A phenylalanine in a loop, with a leucine and a histidine next in the chain, marks this site on 6-carboxy-5,6,7,8-tetrahydropterin synthase, the target of an 82-residue minibinder. The structures and binding changes described here are computational predictions, not experimental observations.

Target sequence: MPIIRATRYHDISCGHRVVDHEGKCQFLHGHNYRVHFHCEADALDHLGRIIDFGVIKSTLCQWLEDNWDHRMVLWHRDPLLPALLVIEPSIVTVPFNPTAENIAAHLLTVVGPQVLPPTVRLVRVVVDETRKCSCEAAI

Starting binder: GIRTYTARVFKAVNGGLVLIKTVTFTLDKDNPSEVNDIVVPVKPDDEIVAFVWREGESKPQPLGIEVENLNEGEKVVKIREI

Modelled complex:
Amino acid sequence: MPIIRATRYHDISCGHRVVDHEGKCQFLHGHNYRVHFHCEADALDHLGRIIDFGVIKSTLCQWLEDNWDHRMVLWHRDPLLPALLVIEPSIVTVPFNPTAENIAAHLLTVVGPQVLPPTVRLVRVVVDETRKCSCEAAI
Amino acid sequence: GIRTYTARVFKAVNGGLVLIKTVTFTLDKDNPSEVNDIVVPVKPDDEIVAFVWREGESKPQPLGIEVENLNEGEKVVKIREI
Repeated sequence: MPIIRATRYHDISCGHRVVDHEGKCQFLHGHNYRVHFHCEADALDHLGRIIDFGVIKSTLCQWLEDNWDHRMVLWHRDPLLPALLVIEPSIVTVPFNPTAENIAAHLLTVVGPQVLPPTVRLVRVVVDETRKCSCEAAI
Repeated sequence: GIRTYTARVFKAVNGGLVLIKTVTFTLDKDNPSEVNDIVVPVKPDDEIVAFVWREGESKPQPLGIEVENLNEGEKVVKIREI
């Protein structure tokens, strides 16, 4: 039996830093992320669809627009966060070190289940961090 | 088009941040090779962070930022459109 997936991508500009024990990612910087969402359902709807692509837009893509697009996104345990928040109160905090891997995993395991209809599952998230580099999380 | 930015560069000191330089500069958003260099007086193991605001915007802009050691007493903050 074929696996049937509905896929849509969404682009955001996001600033971040990776709190780390390693070099260059420790600096606050921006990426144009392209996020690909792959959805499955137990059954096709009466029109033969997994989900209306407009619903992927209004749920998953809209969540990115509302929460992370044009924001600086930092780990809630970032040692610099208290001082950074004094400088810039608009910083968005997340419960993970915001690597592309953790971003993908969070979208897959937390955001997908929160925003999608219960008949539809987010099964794979691909995050393109640059034109050459991507990572994914999948169930 | 030409965009005007202000960068503020901070040095991390004991969990706080000390402003060490403010620079206003322009980038042409249509020239992806253009880079603005800001040299700051810090040592190689000093941790720094930079925020960049576009003129007229209240939130910092997510731009391409790379930091390199220039010598034993200076780093360069390289800023570009993304």

The binder's strands lay F10, A12, L17, V49 and F51 against a hydrophobic patch formed by target L28, L80, A83, L84 and I87. Binder residues 59 to 67 run past target E88, G30 and F27. Each design alters the running best, initially the starting binder, and every substitution is in the binder.

What does V67W do in the fifth strand?

Result: It is predicted to be deleterious. Both valine and tryptophan rest against target F27. The larger ring finds no additional partner, so its bulk may be a cost with no return.

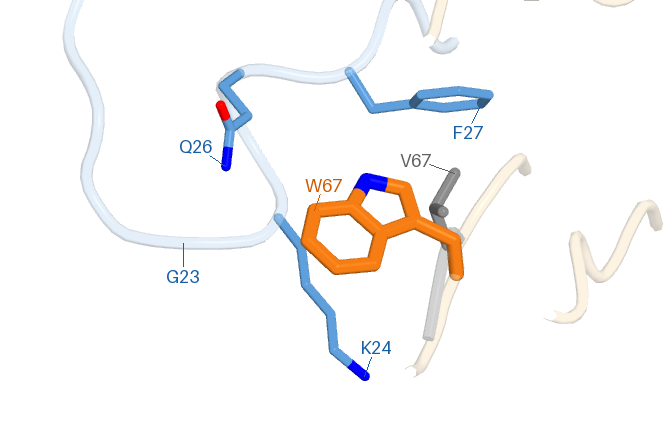
V67W beside target G23, K24, Q26 and F27, with the old side chain gray, the new one orange and target residues blue. Only one of the repeated predictions is pictured each time, with dashes for its possible hydrogen bonds; only those that persist from model to model count as bonds in the text.

How does V67I fare at the same position?

Result: It is predicted to be neutral, and valine stays. Isoleucine, also branched and hydrophobic, keeps the contact with target F27. Elsewhere, binder A12 loses touch with target L80, with no evident net cost.

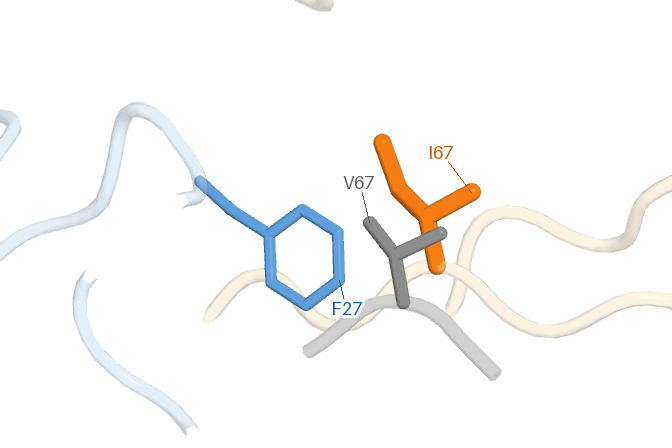
V67I beside target F27.

What follows from R8E+E47K, in the first and fourth strands?

Result: Predicted binding is much weaker, and the binder can no longer be placed with confidence. Binder R8 has no consistent target partner, whereas E47 forms a salt bridge with target R17. Lysine would turn that attraction into repulsion. This is a likely cause, although neither substitution is tested alone.

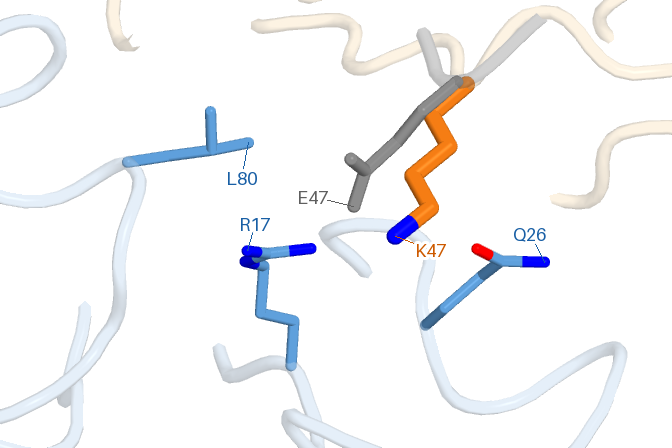
E47K laid onto the earlier design's pose, with target R17, Q26 and L80.

What happens with Q61L+P62F, in the loop after the fourth strand?

Result: The pair is predicted to be deleterious. Binder Q61 only grazes target M72, and leucine makes no lasting contact. Binder P62 sits against target S13 and C14, while phenylalanine reaches C14, G15, R71 and M72 and forms a backbone hydrogen bond with G30.

Other contacts shift too: binder F51 trades target E88 for M72, binder W53 and L63 gain target I87 and H31 respectively, and binder K59 leaves target R71 and S90. Proline's rigidity may hold the loop in a more suitable shape, but the two substitutions cannot be judged separately.

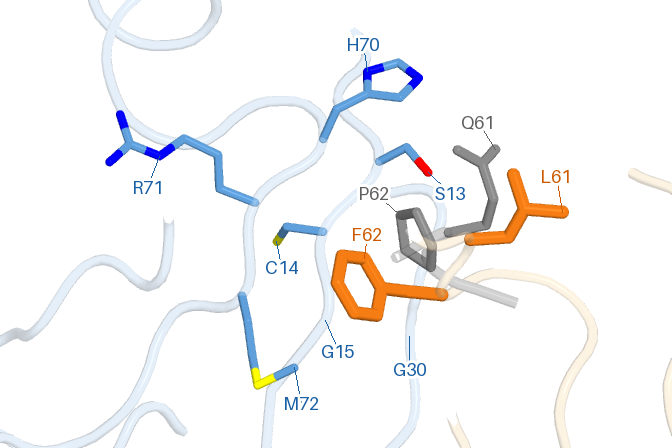
Q61L+P62F with target S13, C14, G15, G30, H70, R71 and M72.

What is the effect of K59R in the same loop?

Result: Predicted binding is stronger, and this design becomes the running best. Like lysine, arginine touches target S90 and lies near the positive charge of target R71, but it also packs against R71. Flat guanidinium groups can stack despite their like charges, which may explain the gain. Binder A12 meanwhile loses its contact with target L80.

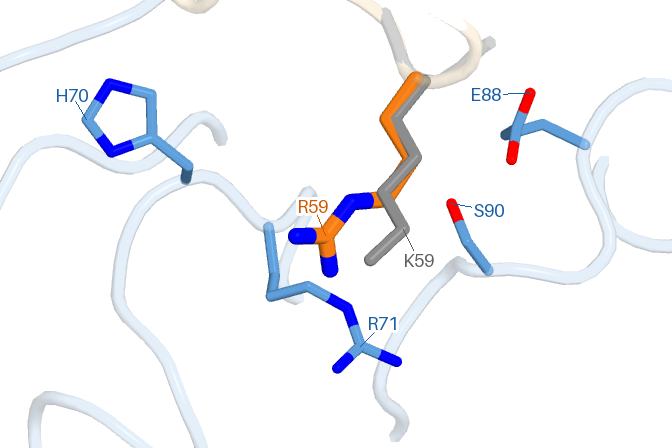
K59R with target H70, R71, E88 and S90.

With R59 in place, what does E66W do in the fifth strand?

Result: It is predicted to be deleterious. Binder E66 lies against target K24 and forms a salt bridge with it, whereas tryptophan only brushes target F27. The ring apparently offers too little to replace the charge pair.

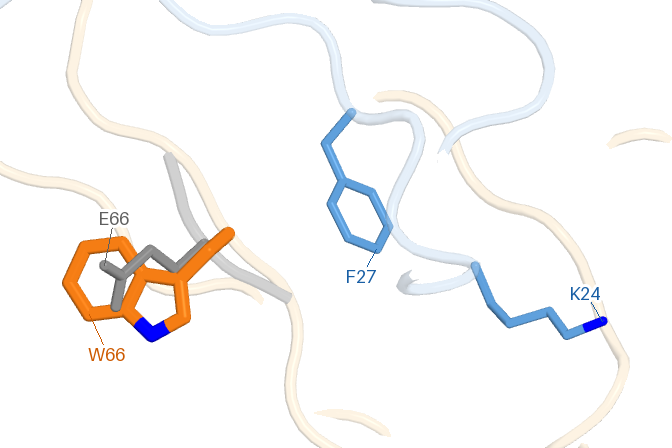
E66W with target K24 and F27.

How does the loop substitution Q61N fare?

Result: Predicted binding is weaker. Glutamine lightly touches target H70 and M72, and the shorter asparagine reaches only M72. Such faint contacts do not clearly explain the decline.

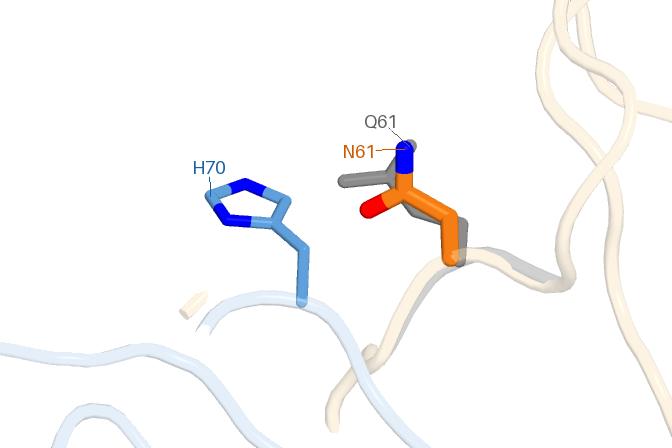
Q61N beside target H70.

What comes of I65W in the fifth strand?

Result: It is predicted to be strongly deleterious. Isoleucine rests on target H29. Tryptophan keeps that contact, adds target F27 and L28, and donates a hydrogen bond to the L28 backbone. These additions do not account for the loss; perhaps the bulky ring fits only with strain.

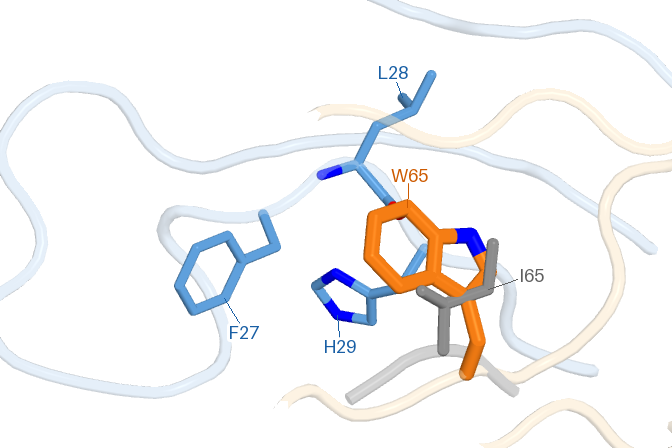
I65W with target F27, L28 and H29.

What does L17A+E66I do, in the second and fifth strands?

Result: Predicted binding is far weaker, and no reliable bound arrangement emerges. In the running best, L17 covers target A83, L84 and I87, and E66 pairs with target K24. Alanine would give up much of that hydrophobic cover, and isoleucine cannot form the salt bridge. Either loss, or both, could be responsible.

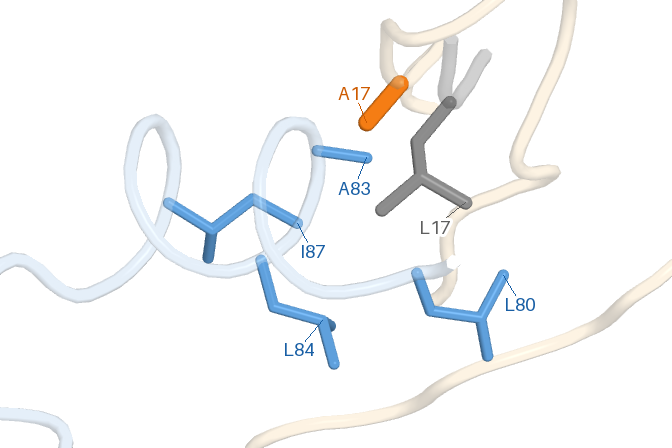
L17A with target L80, A83, L84 and I87.

What about V49I+P60A, in the fourth strand and the loop after it?

Result: The pair is predicted to be strongly beneficial and joins K59R in the running best. Binder V49 touches target L28 and L84, while isoleucine touches R17, L28 and L80. Binder P60 lies against target M72 and E88; alanine gives up M72 but hydrogen-bonds to E88 through its backbone, which has the amide hydrogen that proline lacks.

Binder A12 and L17 also gain contact with target L80, and binder W53 with target I87. Fuller hydrophobic packing and the new hydrogen bond may both contribute, but their shares are unknown.

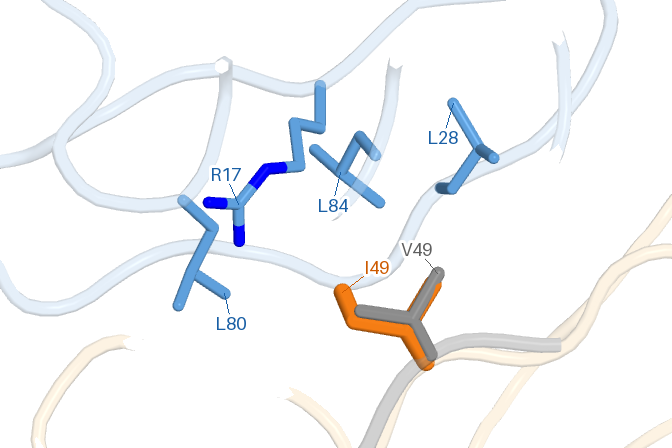
V49I with target R17, L28, L80 and L84.

How does F51L, in the fourth strand, change this running best?

Result: Predicted binding is stronger, and the substitution is carried forward. Phenylalanine contacts target L28, L84, I87 and E88, whereas leucine keeps just L28 and I87. The lost contacts do not explain the gain, though a smaller side chain may settle more easily into the patch alongside binder I49.

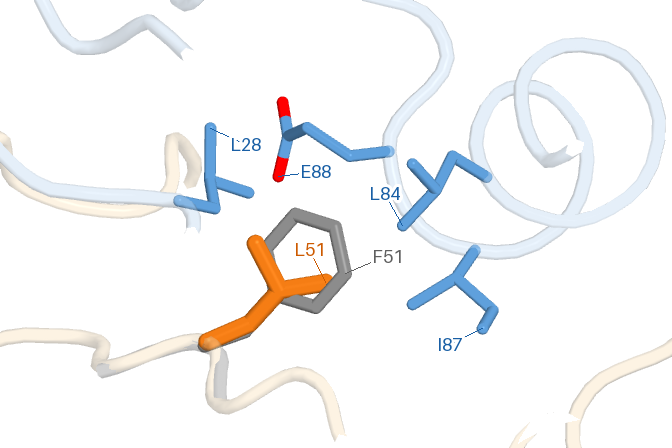
F51L with target L28, L84, I87 and E88.

What happens when V67K puts a charge on the fifth strand?

Result: It is predicted to be deleterious. Lysine still meets target F27, but binder I49 and L51 both lose target L28. Together with the tryptophan and isoleucine designs, this suggests that position 67 suits a compact hydrophobic side chain.

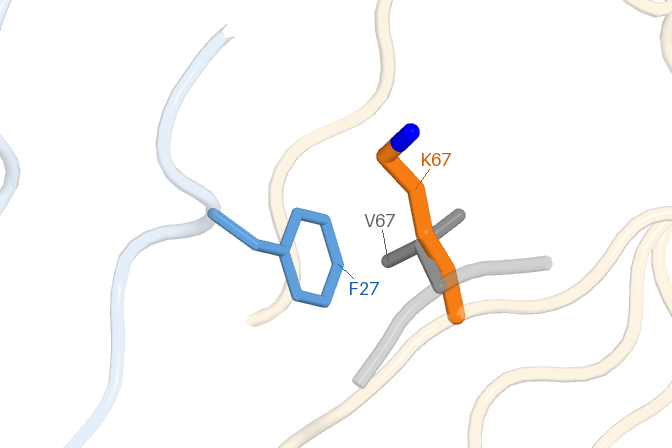
V67K beside target F27.

What is the effect of G16D in the second strand?

Result: Predicted binding is essentially unchanged, and glycine stays. Both residues only skim target A83, so this position probably lies at the rim of the interface, where a charge can face water.

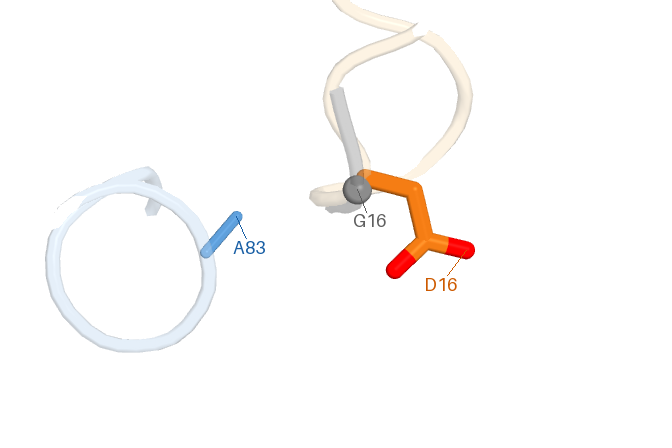
G16D beside target A83.

How does A60G fare in the loop?

Result: Predicted binding is weaker. Glycine retains the backbone hydrogen bond to target E88 but loses alanine's packing against it, and binder P62 parts from target H70. The methyl group may both supply contact and restrain the loop.

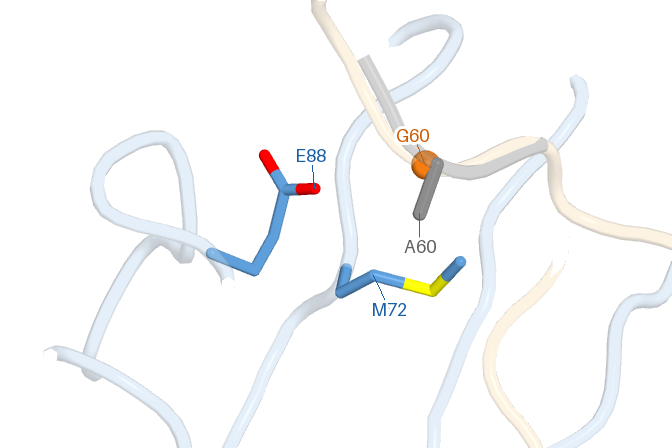
A60G with target M72 and E88.

What does I82L do at the binder's C-terminus?

Result: It is predicted to be neutral, so the running best keeps isoleucine. Leucine still lies against target G30, H31 and N32, though the backbone hydrogen bond to N32 disappears. That bond seems dispensable while the packing remains.

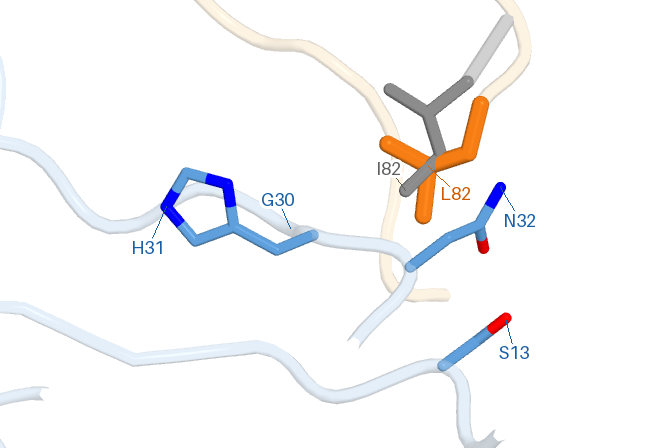
I82L with target S13, G30, H31 and N32.

What does I82E do at that position?

Result: It is predicted to be deleterious. Glutamate keeps the contacts with target G30 and H31 and the backbone hydrogen bond to N32, but no longer packs against N32. The comparison with leucine suggests that a nonpolar side chain matters more here than the hydrogen bond.

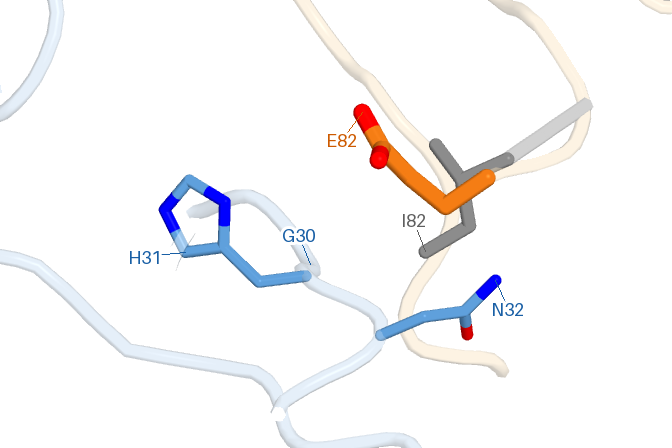
I82E with target G30, H31 and N32.

The best design overall carries V49I+F51L+K59R+P60A. Its predicted binding is much stronger than that of the starting binder, and its interface is modelled with confidence.

Final binder: GIRTYTARVFKAVNGGLVLIKTVTFTLDKDNPSEVNDIVVPVKPDDEIIALVWREGESRAQPLGIEVENLNEGEKVVKIREI

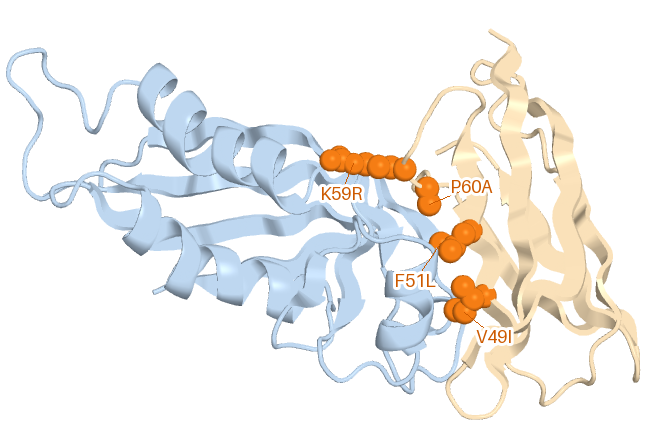
The whole final complex, with the target pale blue, the binder pale orange and the side chains of V49I+F51L+K59R+P60A as orange spheres.

Against this target, the predictions favor a hydrophobic face over target L28 and the helical residues L80, A83, L84 and I87. Binder F10, A12, L17 and W53 supply it, together with medium-sized aliphatic side chains at 49 and 51. Compact nonpolar residues also suit binder position 65 against target H29, 67 against target F27, and 82 against target G30 to N32.

Around that face, they favor acidic residues at binder 47 and 66, opposite target R17 and K24. The preferred loop has arginine at 59 against target R71, alanine at 60 with its backbone bonded to target E88, glutamine and proline retained at 61 and 62, and the backbone of L63 paired with target G30.

The predictions disfavor tryptophan at binder 65, 66 or 67, lysine at 67, glutamate at 82, glycine at 60 and asparagine at 61, as well as the designs that remove either salt bridge. Touching more of the target is no guarantee of stronger predicted binding; how well each side chain fits appears to matter more.